Mutating a minibinder against a Haematobacter LPS-assembly lipoprotein

The target is the LPS-assembly lipoprotein from Haematobacter, or possibly one domain of it.

Target sequence: MWSPDRRSFLLAALVPLAGCGFAPAYGTNGRANALRGAVRVDDPTDPETYAFLARVEEVLGSPEAPRYALSYRIRTKEWGVSISRDDLTSRYQLFGEVAYSVKDLSTGKQVHSGTGSNFVGYSGLGSAVSSRAAKVDGEKRLMRQLADQVTEQLIATYGSWKA

Starting minibinder: SDEELERFLDELEEIMEEFQESGDFKAFLEAWKRVLDRMEKRVEELEEEGESGEMEEVYEQVKNHYEEFKEFPVEHEDFFGFDAEDDNQ

All structures and binding outcomes here are computed predictions, with no affinity measurements behind them.

The first design carries D78E and ranks about level with its parent, the starting binder. D78, in the binder's third helix, only grazes target R73 and R75, and the longer glutamate keeps the charge but finds no steady partner. The parent stays.

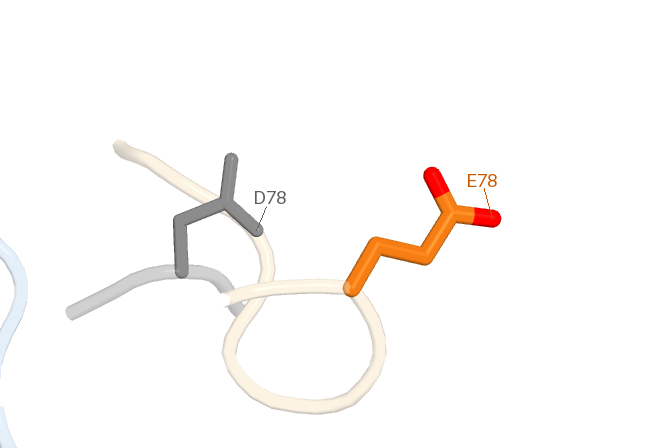
D78E, with the old binder laid onto the new pose and the old side chain gray, the new one orange; target residues, blue in close-ups, are too distant to be drawn. Each close-up shows one of several predicted models, with close polar atoms joined by dashes; the description keeps to bonds found in a majority of the models.

E57A with Q61H ranks lower, and the pair is dropped. In the parent's third helix, E57 rests against target I83 and S84 and hydrogen-bonds to S84, while Q61 lies against target V81 and hydrogen-bonds to the S82 backbone. Alanine has no side-chain hydrogen bonds to offer, and histidine differs from glutamine in reach. A looser hold on this target loop is plausible, but the mutant cannot be placed reliably and neither mutation is tested alone.

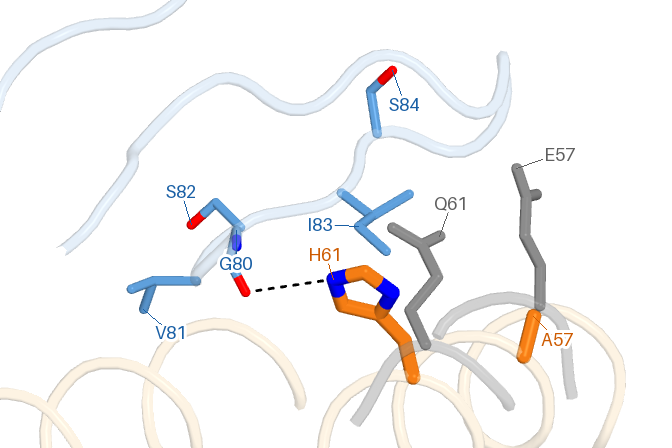
Q61H and E57A beside target G80, V81, S82, I83 and S84.

Combining E6R and E54D leaves predicted binding about unchanged. In the first helix, E6 forms a salt bridge with target R91, which the like-charged arginine only brushes. In the third, D54 keeps the salt bridge that E54 makes with target R85 but loses the contact with target I83. The E6 bridge seems dispensable, perhaps because binder D10 and E13 also pair with R91. Neither mutation is kept.

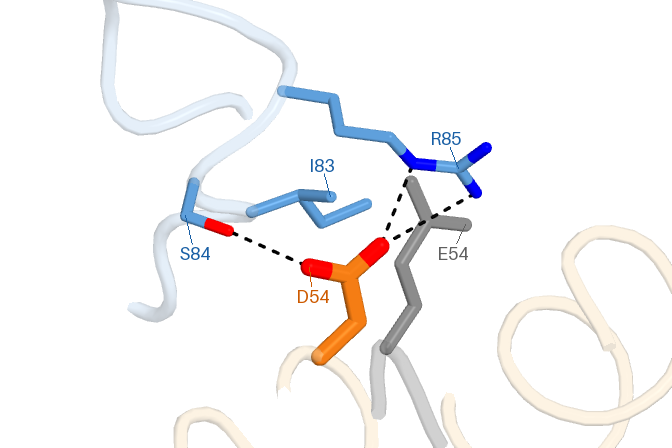
E54D near target I83, S84 and R85.

S22T makes no real difference to the ranking and is set aside. Neither serine nor threonine at this first-helix position touches the target steadily, so the added methyl group has no apparent role in the interface.

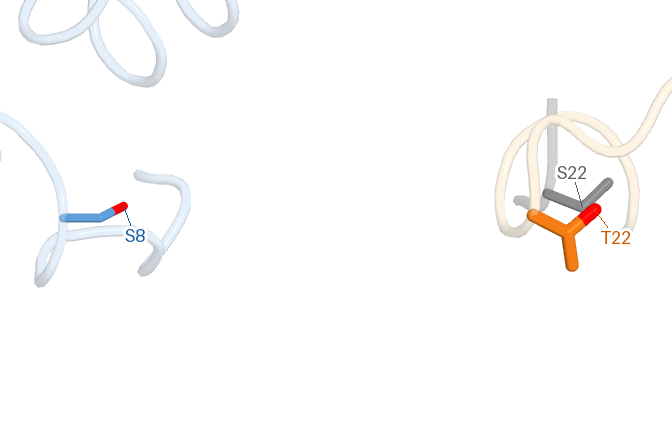
S22T with target S8.

With F82Y, the design again ranks alongside the parent, which stays. Neither ring at this third-helix position has a steady target contact. The pose does shift, and target W79 gains binder L12 as a neighbour while losing binder F69. Trading one nonpolar partner for another may leave little net change.

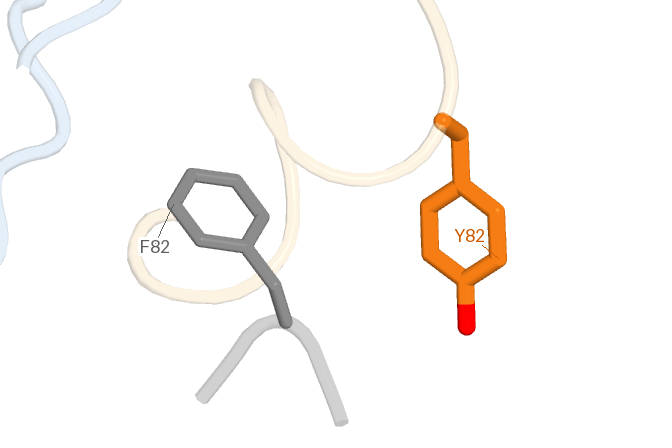
F82Y, with the old binder laid onto the new pose and no target residue close enough to draw.

F72L is predicted to boost binding. In the third helix, F72 lies against target R75 and F95, whereas leucine keeps F95 and meets K77 in place of R75. A smaller, branched side chain may fit better between the F95 ring and the hydrocarbon stem of the lysine. This design becomes the parent.

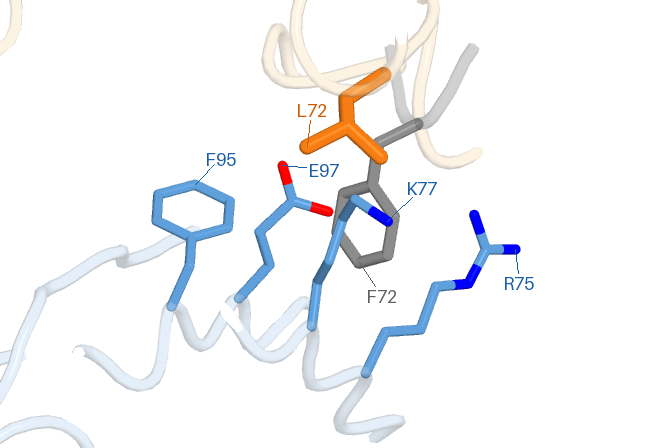
F72L among target R75, K77, F95 and E97.

E13Y together with Q61Y ranks far lower and is discarded. The mutations remove the first-helix salt bridge from E13 to target R91 and replace the glutamine that fits against target V81 and the S82 backbone. With no trustworthy pose, crowding by the new rings is only a guess. Both designs that alter Q61 lose ground, but each carries another mutation too.

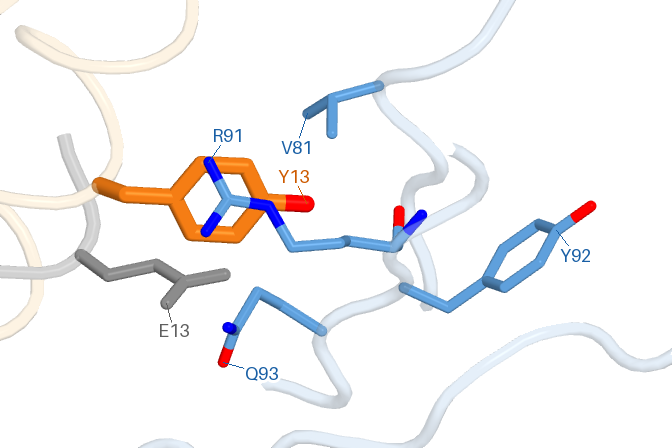
E13Y near target V81, R91, Y92 and Q93.

The pair D10A and D83M holds roughly the parent's rank. Alanine gives up the salt bridge from D10, in the first helix, to target R91. Late in the third helix, D83 scarcely reaches target Q110, whereas methionine settles against target A99 and Y100. Binder F80 also gains target T115, and binder E54 loses target I83. Gains and losses may cancel, or all may be minor. The parent stays.

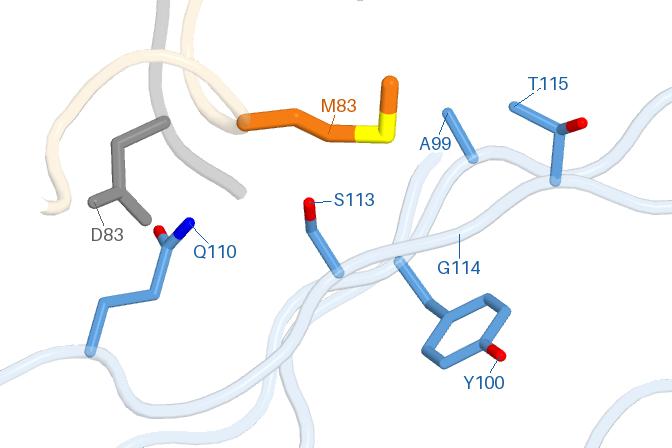
D83M near target A99, Y100, Q110, S113, G114 and T115, with the old binder laid onto the new pose.

M16F is predicted to diminish binding and is not kept. In the first helix, M16 nestles among target W79, Q93 and F119. The mutant's placement is uncertain, but a flexible methionine can presumably adapt to these neighbours better than a rigid ring. Hydrophobicity alone does not seem to be enough here.

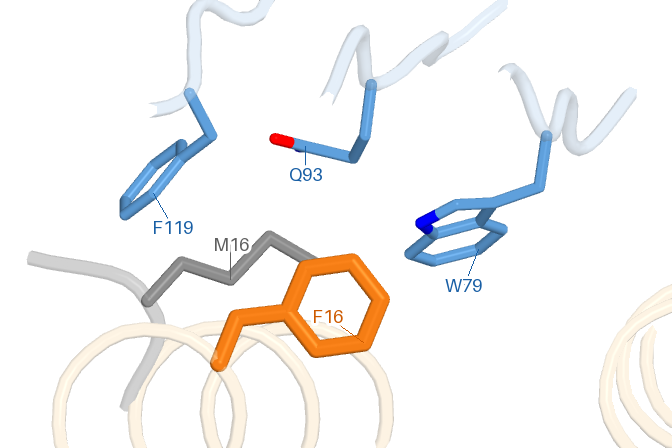
M16F with target W79, Q93 and F119.

Q20Y plus H65T ranks far below the parent, which stays. Q20, in the first helix, hydrogen-bonds to target N118 and the F119 backbone. H65, in the third, lies against target W79 and hydrogen-bonds to the G80 backbone. Tyrosine may be too large and threonine too short to reach those backbone groups properly, though no dependable pose emerges and the effects cannot be separated.

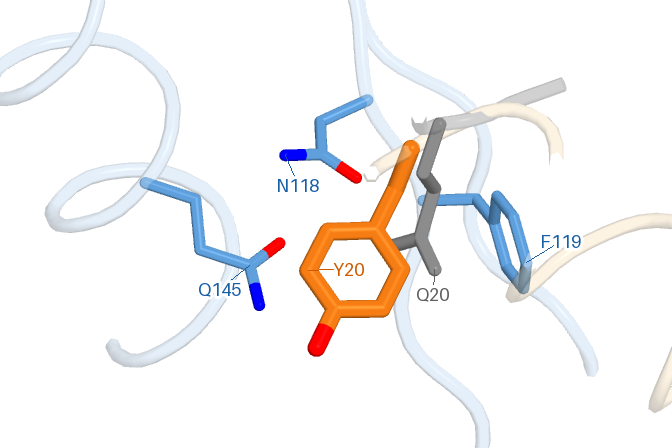
Q20Y beside target N118, F119 and Q145.

F28S with N88D is predicted to diminish binding sharply, so both are dropped. F28, in the second helix, touches target F119, while N88, in the binder's tail, has no steady target contact. The mutant cannot be positioned with confidence. Losing the aromatic ring is the likelier cause, since it could affect both the interface and the binder's own packing, but this remains an inference.

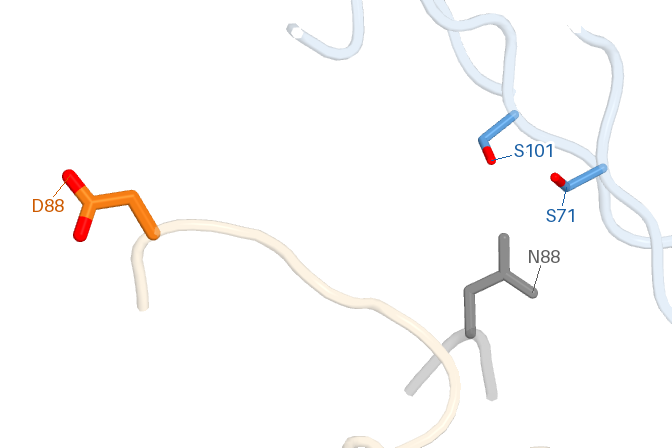
N88D near target S71 and S101, with the variant laid onto the earlier design's pose.

A design with E54P and V58E ranks much lower and is not carried forward. In the parent's third helix, E54 touches target I83 and pairs with R85, and V58 sits against target V81 and I83. Proline removes a charge and can disrupt a helix, while glutamate puts a charge against nonpolar side chains. Either could account for the result, and the modelled pose is too uncertain to decide.

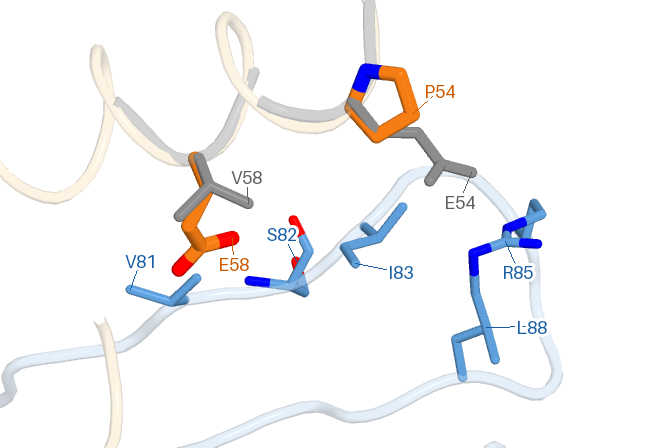
V58E and E54P near target V81, S82, I83, R85 and L88, with the variant laid onto the earlier design's pose.

D2Y leaves the ranking essentially where it is. At the start of the first helix, the salt bridge from D2 to target R85 gives way to a tyrosine that contacts target I83 and D86 and hydrogen-bonds to D86. The exchange looks roughly even, and the parent still carries only F72L.

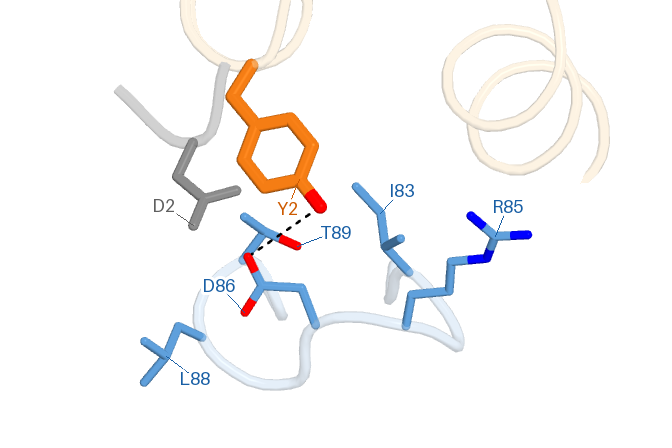
D2Y with target I83, R85, D86, L88 and T89.

D2Y combined with D83V ranks higher. Y2 again trades the bridge to target R85 for contact with I83. Where D83 only skims target Q110, valine fits against target A99, Y100 and S113. The backbone of binder D78 gains a hydrogen bond to target R73, while binder V58 loses target I83.

Since D2Y alone is neutral, D83V probably supplies the gain, although it may need Y2 to do so. A compact nonpolar group seems to suit these strands better than a carboxylate. Methionine also reaches A99 and Y100 without a net gain, but that design includes D10A, which clouds the comparison. The new parent carries D2Y, F72L and D83V.

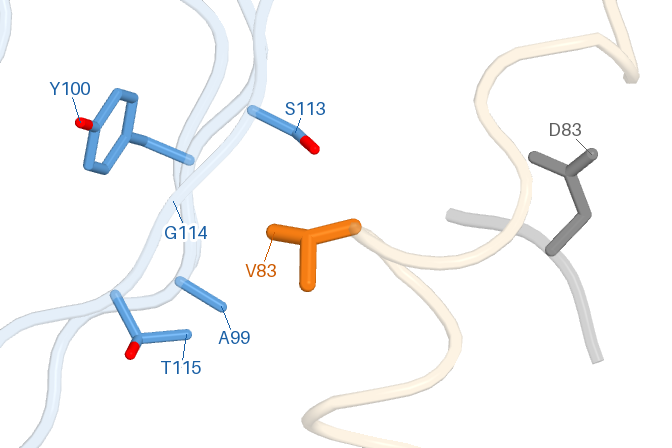
D83V near target A99, Y100, S113, G114 and T115, with the old binder laid onto the new pose.

Q20N with A84L is predicted to boost binding greatly. The shorter asparagine loses the hydrogen bond to target N118 but keeps the one to the F119 backbone and lies against both residues. Late in the third helix, A84 has no steady target contact, and leucine only lightly meets target Y100, Q110 and S113. Nearby, binder F80 gains target R73, R75 and V98, binder F79 loses target E97 and V98, and the D78 backbone bond to target R73 disappears.

The direct contacts hardly explain so large a gain. Reseating of the helix end may contribute, but neither mutation can take the credit alone. Both join the parent.

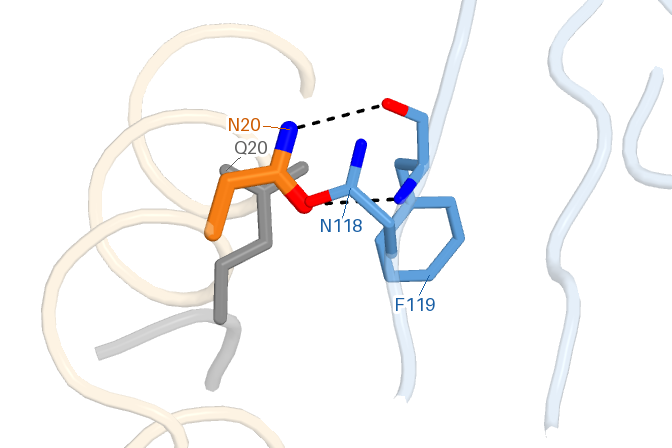
Q20N beside target N118 and F119.

M16F paired with F19Y ranks lower, and the parent stays. In the first helix, F16 keeps methionine's contacts with target W79, Q93 and F119. Y19 keeps those of F19 with target F95, S117 and F119 and adds a hydrogen bond to S117. However, binder L12 loses target W79, and binder F80 loses target R73 and R75. M16F also ranks lower by itself, so its ring may be disturbing the surrounding fit, and the separate effect of F19Y is unknown.

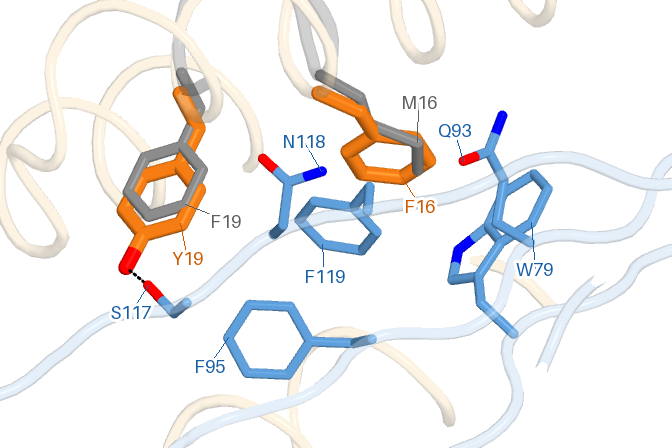
F19Y and M16F with target W79, Q93, F95, S117, N118 and F119.

The best design overall carries D2Y, Q20N, F72L, D83V and A84L. It ranks far above the starting binder, and its interface is predicted with confidence.

Final sequence: SYEELERFLDELEEIMEEFNESGDFKAFLEAWKRVLDRMEKRVEELEEEGESGEMEEVYEQVKNHYEEFKELPVEHEDFFGFVLEDDNQ

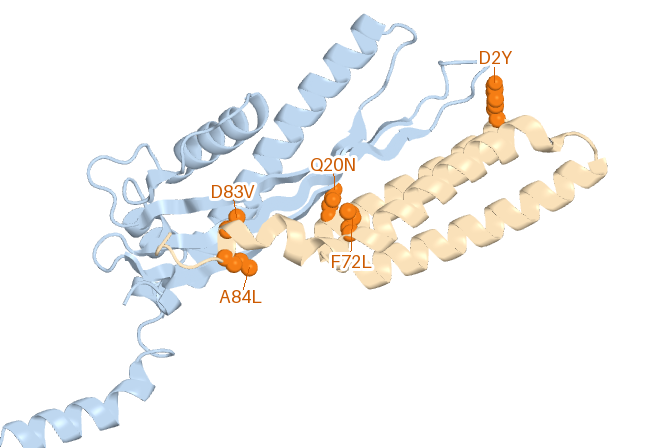
The whole final complex, with the target pale blue, the binder pale orange and side chains that differ from the start as orange spheres.

For this target, the predictions favor nonpolar coverage of the aromatic residues W79, F95 and F119. Binder L12, M16, F19, F28, W32, F69 and L72 provide it, with methionine preferred over phenylalanine at 16 and leucine over phenylalanine at 72. Binder L9 and V58 cover target V81, and Y2 and L5 meet target I83. Further along the strands, binder F79, F80 and a compact V83 cover the surface around target R73, R75, A99 and Y100, with leucine at 84 in the best design.

The predictions also favor polar side chains that reach the target's backbone: binder N20 to F119, Q61 to S82 and H65 to G80. Acidic binder residues complement target R91, K77 and R75, though the salt bridges from positions 2, 6 and 10 each appear expendable.

Phenylalanine at 16 is the clearest thing to avoid. On the evidence of paired mutations only, the predictions also argue against tyrosine at 13, 20 or 61, histidine at 61, shortening F28, E57 or H65, proline at 54 and a negative charge at 58.